# Fitting a nanobody to a DUF3788 family protein

A tyrosine, its broad ring tipped with a hydroxyl, stands out at the end of a run of acidic residues on a mostly helical surface. That surface belongs to our target, a DUF3788 family protein from Rhodospirillales, shown here as what may be a single domain. Every structure and outcome below comes from computation, and none from experiment.

Target: MALFSSADDKNESAAAPVDPAWVRSAKGHFNRLIYLEPDEIGLSGQGGVYVIWHKGVRPQWLYAGSTGDLGRTLVQALDNEDIYSYEPRGGLWCTWSFIRPEYRDGAVLYLRRLLKTVIPPHPGDEIDENKVQPVPVLPPG

Starting nanobody: DVQLQASGGGSVQAGGSLRLSCVASQNIPISIVSGWYRQVPGSQRERVALIVRKVTIYAGSVEGRFTISRDNAKNSIYLQMNNLKPEDSAVYYCRAMYNGVYWGQGTQVTVSS

Predicted starting complex, target first:
């Protein structure tokens, strides 16, 4: 199971979660959603899997999804009132991984289950759990 | 095909004020993420002010002197610049983000000592 390049996939059912190399800033921190500048960090037009959460007294994982354009999608998340309503609660944070398209749905399915993300899939962002095999990946952290 | 039109630059003496305006084409969403950036030749473009929904964010060097605002009815973004210093001299660019990243063409601000 190779998220970025080809690899041996003989051990499907017992495979340990793969590190998807969640992106951090140059200082080693995850990014604040409201400060994100996609064109400055080469994110426009790049696909992958993303995760949004909020910090504060009771932090929660908010949303996990995949997209063909991480930059556009993360900026548009600020327009989603279910997501943005958490900004005053401790700030919105995000990360992403450039997971190959064929593994994105499986990774998102796995992450949604593992993280118990609070916001249900947006219309059109649902994953058919009968057709998609989870792809175990390490969570951000 | 100009999507964001920046204006209001000019020459002013130190301590003076200017108000920059940026008018976006009606199909360009400005209500989510909008901002002003500036660039001195030979340097990287730097963020001056950002407005994300209802939150405003300023560079430390301009905080307390500059104010970003937005008028959704006019599809416009503004930067009120008070107590200008020679260090504020630059080309100022407005920016909006939603379904893409849109930049204005810039307006020159020159502050003489």
């Amino acid at each position: 199971m190779a998220l970025f390049s080809s690899a041996d996939d003989k051990n499907e059912s017992a495979a340990a979660p793969v590190d998807p190399a969640w992106v951090r800033s140059a200082k080693g921190h995850f990014n604040r959603l409201i400060y994100l500048e996609p064109d400055e960090i080469g994110l426009s037009g790049q696909g992958g899997v993303y995760v949004i959460w909020h910090k504060g007294v009771r932090p929660q994982w908010l949303y996990a999804g995949s997209t063909g354009d991480l930059g556009r999608t993360l900026v548009q998340a600020l327009d989603n009132e279910d997501i943005y309503s958490y900004e005053p609660r401790g700030g919105l944070w995000c990360t992403w991984s450039f997971i190959r398209p064929e593994y994105r749905d499986g990774a998102v399915l796995y992450l949604r289950r593992l993280l118990k993300t609070v916001i249900p899939p947006h219309p059109g962002d649902e994953i058919d759990e009968n057709k998609v095999q989870p792809v175990p990946v390490l969570p951000p952290g | 095909d100009v999507q964001l039109q920046a204006s209001g630059g000019g020459s002013v003496q130190a301590g003076g004020s200017l108000r920059l305006s940026c008018v976006a084409s009606q199909n360009i969403p400005i209500s989510i993420v909008s901002g002003w950036y500036r660039q001195v030749p030979g340097s990287q473009r730097e963020r001056v002010a950002l407005i994300v929904r209802k939150v405003t964010i300023y560079a430390g060097s301009v905080e307390g002197r500059f104010t970003i605002s937005r008028d959704n009815a006019k599809n416009s973004i503004y930067l009120q610049m008070n107590n200008l210093k020679p260090e504020d001299s630059a080309v100022y660019y407005c920016r909006a983000m939603y379904n893409g990243v849109y930049w204005g063409q810039g307006t020159q601000v020159t502050v003489s000592s």

Numbering runs sequentially along each chain and follows no antibody scheme. Every swap is in the binder, usually in one of its three recognition loops, CDR1, CDR2 and CDR3. Each variant is made from the best design so far, the parent, and compared with it.

## 1. What do Tyr98His and Val101His do together in CDR3?

The pair is predicted to be damaging. In the parent, Tyr98 rests on the target's Gln76 and Asp79 and hydrogen-bonds to the latter, while Val101 lies against the target's Asp39. Histidines might seem natural partners for acids, but they are mostly uncharged at neutral pH. The variant has no dependable binding arrangement, so we cannot see which swap is responsible. The starting design remains the parent.

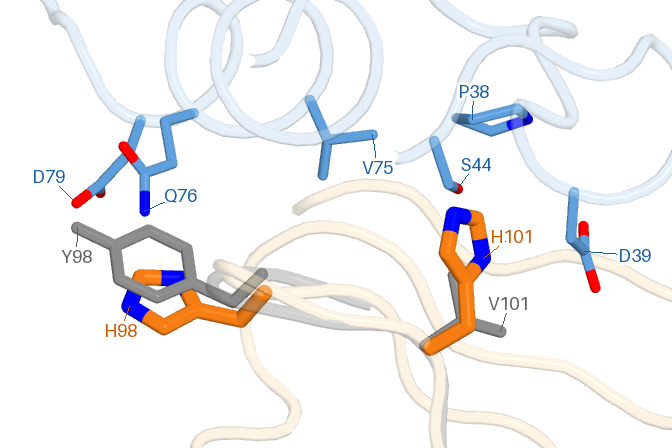
Val101His and Tyr98His near the target's Asp39, Gln76 and Asp79, with old side chains in gray, new ones in orange and target residues in blue. Throughout, dashed lines are the polar contacts of just the one model drawn; the text goes by what most predictions agree on, which may be fewer bonds.

## 2. How does the binder take Leu50Glu, Arg53Gln and Tyr98His?

This combination is also predicted to be damaging. In the parent's CDR2, Leu50 only grazes the target's Ile34, but Arg53 is busy: it hydrogen-bonds to the backbone of the target's Leu78, forms a salt bridge with Glu81 and leans on Tyr84. Glutamine cannot keep that salt bridge, and glutamate adds negative charge facing an acidic site. Either may hurt, as may the histidine, but the variant's position is too uncertain to tell. None is kept.

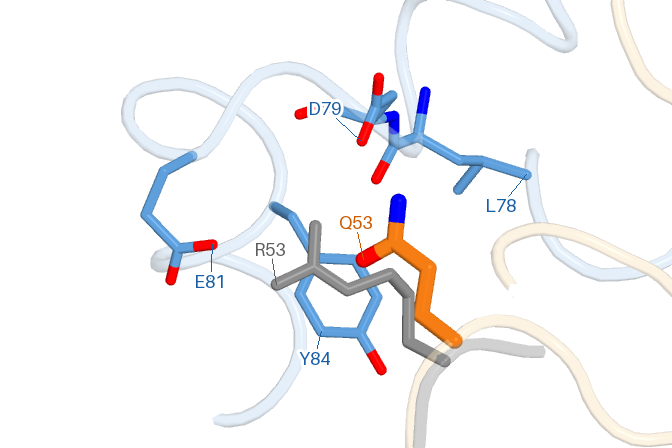
Arg53Gln beside the target's Leu78, Asp79, Glu81 and Tyr84.

## 3. What follows from Ile32Leu and Arg95Gly?

The prediction is a damaging change, and both swaps are dropped. The parent's Ile32, in CDR1, sits against the target's Leu78 and Asp79, and its Arg95, in CDR3, forms salt bridges with the target's Glu37 and Asp39. Leucine only reshapes a hydrophobic group, whereas glycine removes a charged side chain altogether. That makes glycine the likelier culprit, though the variant cannot be placed well enough to check.

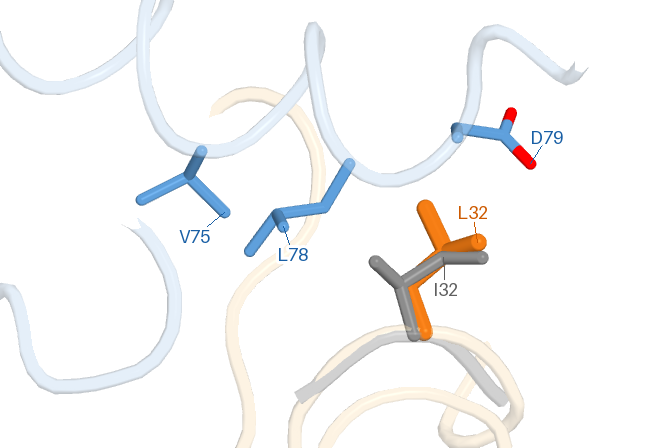
Ile32Leu with the target's Val75, Leu78 and Asp79.

## 4. What happens with Met97Phe alone?

On its own, this swap is predicted to be damaging. The parent's Met97, in CDR3, nestles against the target's Pro38 and Val75. Both side chains are hydrophobic, but methionine bends and a phenyl ring does not. No clear complex emerges, perhaps because the ring is too broad for the space. Methionine stays.

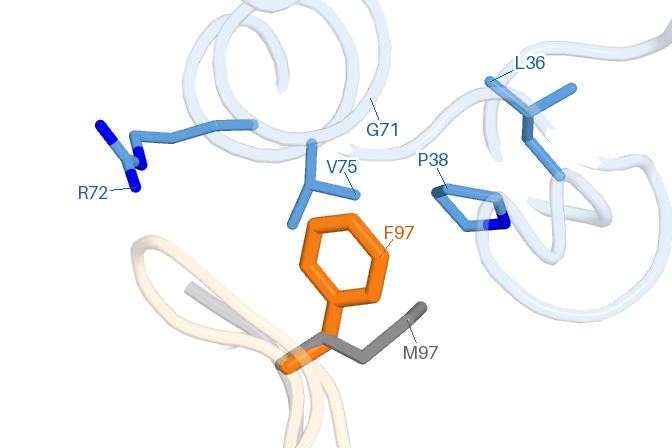
Met97Phe among the target's Leu36, Pro38, Arg72 and Val75.

## 5. Where do Ile32Trp, Val52Leu and Arg53Tyr lead?

They lead to a variant predicted to be damaging, so the parent stands. The parent's Val52, in CDR2, touches the target's Ile34 and Leu78 and makes a backbone hydrogen bond with Tyr84, and its Ile32 also meets Leu78. Enlarging both could crowd that patch, while tyrosine at 53 gives up the charge that pairs with the target's Glu81. Without a reliable arrangement, these remain possibilities.

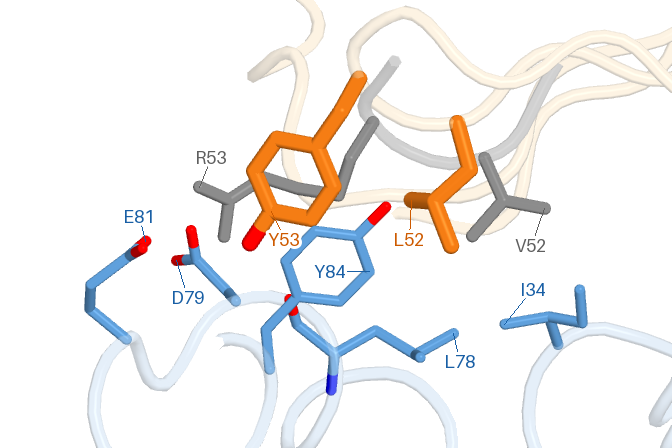
Arg53Tyr and Val52Leu facing the target's Ile34, Leu78, Glu81 and Tyr84.

## 6. What is the effect of Asn99Glu?

It is predicted to be damaging, and asparagine is retained. The parent's Asn99, in CDR3, merely brushes the target's Arg72 and Gln76. A glutamate could in principle pair with that arginine, yet the variant finds no convincing fit. The old contacts do not explain this; repulsion from the site's acids or a change in loop shape might.

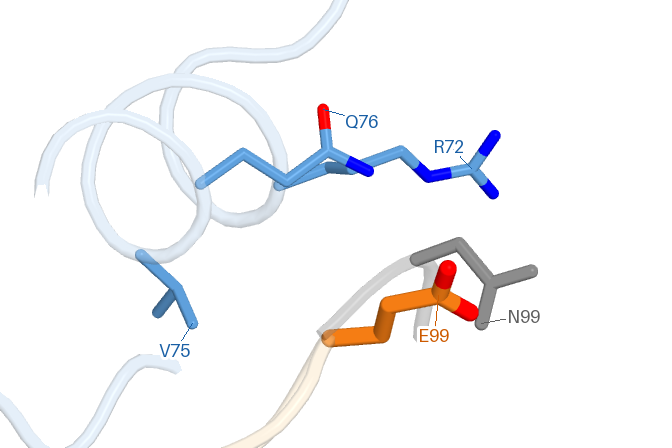
Asn99Glu near the target's Arg72, Val75 and Gln76.

## 7. How do Arg53Tyr, Met97Tyr and Val101Phe fare?

These three aromatic swaps are predicted to be damaging and go no further. The variant loses the positive charge facing the target's Glu81 and puts rings where slimmer side chains meet the target's Pro38, Val75 and Asp39. Its placement is unresolved. The result agrees with Met97Phe, but cannot be assigned to one position.

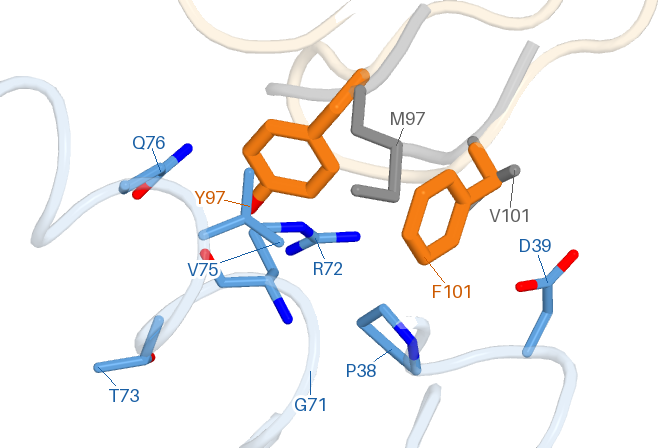
Met97Tyr and Val101Phe with the target's Pro38, Asp39, Arg72 and Val75.

## 8. What comes of Arg53Met with Tyr98Gly?

Together they are predicted to be damaging. Methionine has much of arginine's reach, but cannot replace its bonds to the target's Glu81 and Leu78 backbone. Glycine removes the ring lying on the target's Gln76 and Asp79 and may loosen CDR3. With no trustworthy complex, the effects cannot be separated, and the parent is unchanged.

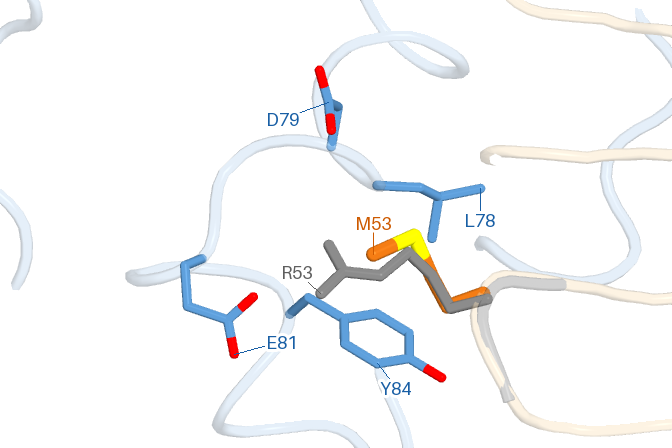
Arg53Met next to the target's Leu78, Asp79, Glu81 and Tyr84.

## 9. What does Tyr98Phe do by itself?

Even this small swap is predicted to be damaging. Phenylalanine keeps the ring but lacks the hydroxyl that can hydrogen-bond to the target's Asp79, and the variant does not settle into a clear position. One inference is that a wholly nonpolar ring suits the target's Gln76 and Asp79 poorly, which need not mean that the bond itself is essential. Tyrosine remains in the parent.

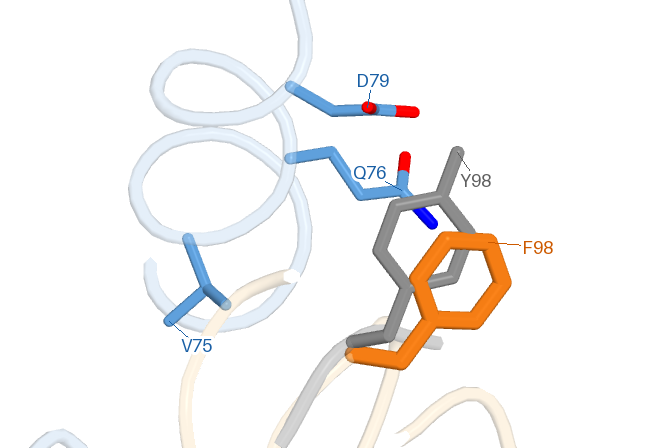
Tyr98Phe beside the target's Val75, Gln76 and Asp79.

## 10. What about Val33Ile, Arg53Tyr and Arg95Thr?

Damaging is again the prediction, and all three are discarded. The parent's Val33, in CDR1, only skims the target's Val75 and Leu78, so isoleucine looks a modest change. The other swaps remove the salt bridges from these arginines to the target's Glu81, Glu37 and Asp39. Lost charge is a plausible cause, although the variant's contacts cannot be read with confidence.

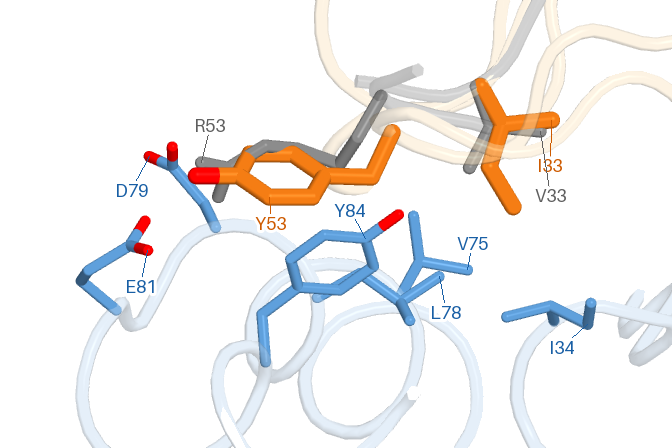
Arg53Tyr and Val33Ile near the target's Val75, Leu78, Glu81 and Tyr84.

## 11. How does the design respond to Arg53Lys, Ile57Asp and Arg95Lys?

This set is predicted to be strongly advantageous, and it becomes the parent. Lys53 preserves arginine's contacts with the target's Leu78 backbone, Glu81 and Tyr84. Lys95 keeps the salt bridges to the target's Glu37 and Asp39, though it lies less closely along Glu37.

In CDR2, Ile57 offered only nonpolar contact with the target's Ile34 and Tyr35. Asp57 gives up Ile34, but stays against Tyr35 and hydrogen-bonds to it. The binder's Leu50 now reaches Tyr35 too, while its Met97 slips off the target's Val75. Keeping both positive charges while adding a polar partner for Tyr35 may explain the gain, but no single swap can take the credit.

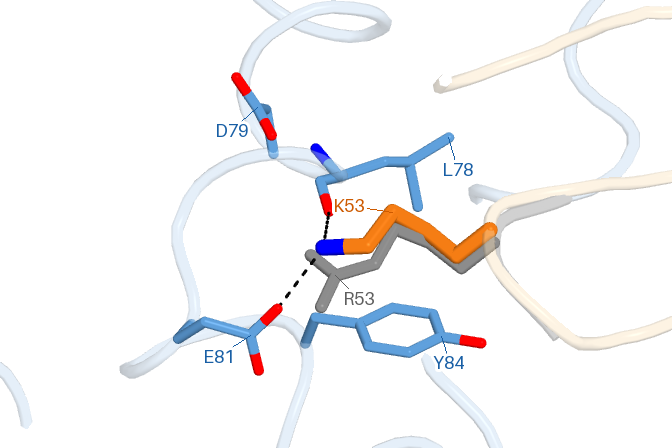
Arg53Lys with the target's Leu78, Asp79, Glu81 and Tyr84.

## 12. What results from Lys53Arg, Asp57Glu and Lys95Ile?

The result is predicted to be severely damaging, so the parent keeps both lysines and its aspartate. Arginine at 53 restores a residue already seen to reach the target's Glu81. Glutamate may be too long for the bond to the target's Tyr35, and isoleucine cannot form salt bridges with the target's Glu37 and Asp39. No firm arrangement is found, so the blame stays undivided.

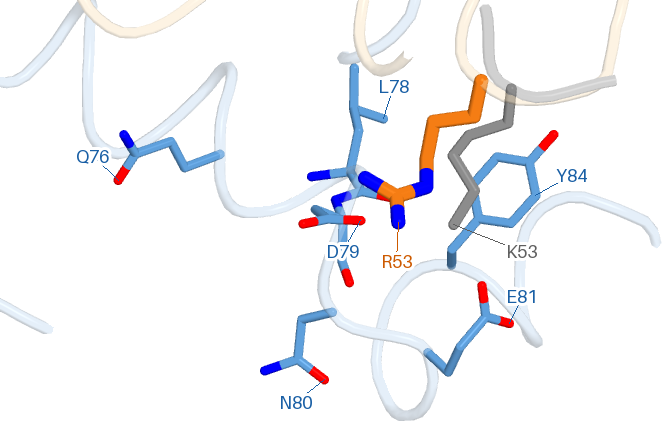
Lys53Arg near the target's Leu78, Asp79, Glu81 and Tyr84.

## 13. What difference does Val55Thr make?

This single CDR2 swap is predicted to be advantageous and is carried forward. Val55 makes only glancing contact with the target's Ile34 and Tyr84. Threonine has nearly the same shape, with a hydroxyl in place of a methyl, and it hydrogen-bonds to Tyr84 through both side chain and backbone. The binder's neighboring Lys54 also gains a backbone hydrogen bond with Tyr84. The hydroxyl probably helps seat the loop without adding bulk.

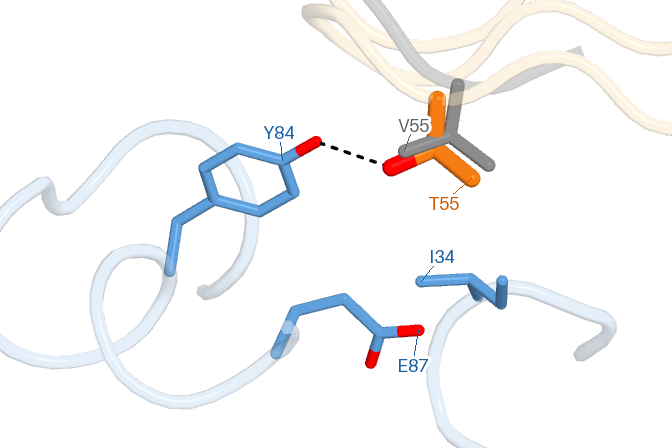
Val55Thr beside the target's Ile34, Tyr84 and Glu87.

## 14. How do Val52Arg, Asp57Phe and Tyr98Thr play out?

They are predicted to be heavily damaging, and none is adopted. Arginine brings a long, charged chain to where valine meets the target's hydrophobic Ile34 and Leu78. Phenylalanine cannot reproduce aspartate's hydrogen bond to the target's Tyr35. Threonine replaces a tyrosine that, in this parent, still touches the target's Gln76 and Asp79 but no longer hydrogen-bonds there. The variant's position is indeterminate, so we cannot judge the swaps separately.

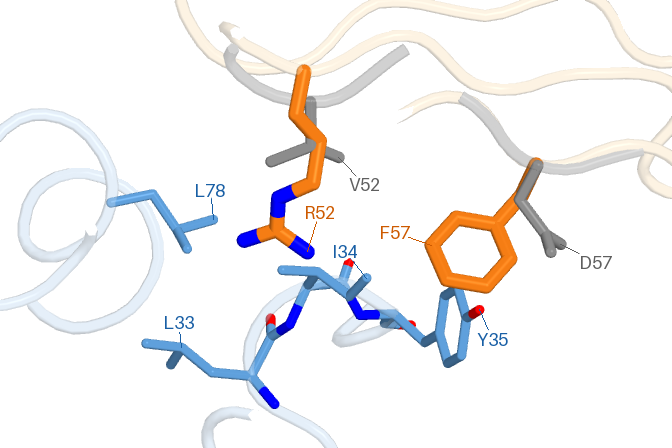
Val52Arg and Asp57Phe with the target's Ile34, Tyr35 and Leu78.

## 15. What do Tyr98Ser and Val101Thr bring?

The pair is predicted to be advantageous, and both are kept. Ser98 gives up the ring's contact with the target's Asp79 and only lightly touches Arg72, Val75 and Gln76. Thr101 rests on the target's Asp39, as valine did. Meanwhile the binder's Ile32 gains contact with the target's Val75 and Gln76. Removing the ring may let CDR1 settle closer, and threonine may suit an acidic neighbor, but neither swap is tested alone.

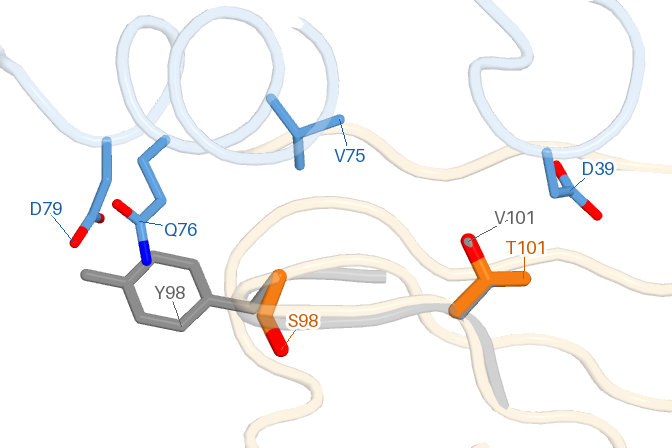
Tyr98Ser and Val101Thr near the target's Asp39, Val75, Gln76 and Asp79.

## What does this target want?

The best design overall carries Arg53Lys, Val55Thr, Ile57Asp, Arg95Lys, Tyr98Ser and Val101Thr. It is predicted to be far better than the start, with a confidently modelled interface.

Final nanobody: DVQLQASGGGSVQAGGSLRLSCVASQNIPISIVSGWYRQVPGSQRERVALIVKKTTDYAGSVEGRFTISRDNAKNSIYLQMNNLKPEDSAVYYCKAMSNGTYWGQGTQVTVSS

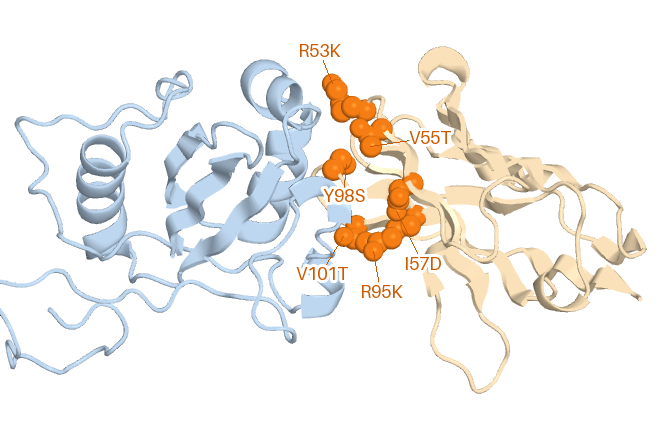
The whole final complex, with the target in pale blue, the binder in pale orange and side chains that differ from the start as orange spheres.

The predictions favor positive charge opposite the target's acids. The binder's Lys53 pairs with the target's Asp79 and Glu81, and its Lys95 with Glu37 and Asp39. The binder's framework residues Tyr37 and Arg47 also engage the target's Glu37, though neither is varied.

They favor short polar partners for the target's tyrosines: the binder's Thr55 for Tyr84, and its Asp57 for Tyr35, with its Leu50 alongside. The target's hydrophobic Ile34, Val75 and Leu78 are covered by the binder's aliphatic Ile32, Val52 and Met97, the last back against Val75 in the final model. Serine at 98 and threonine at 101 are favored as a pair.

The clearest swaps to avoid, each tested alone on the starting design, are phenylalanine at 97 or 98 and glutamate at 99. The predictions also disfavor every variant that removes the charge at 53 or 95 or enlarges Val52, though those swaps always come with others.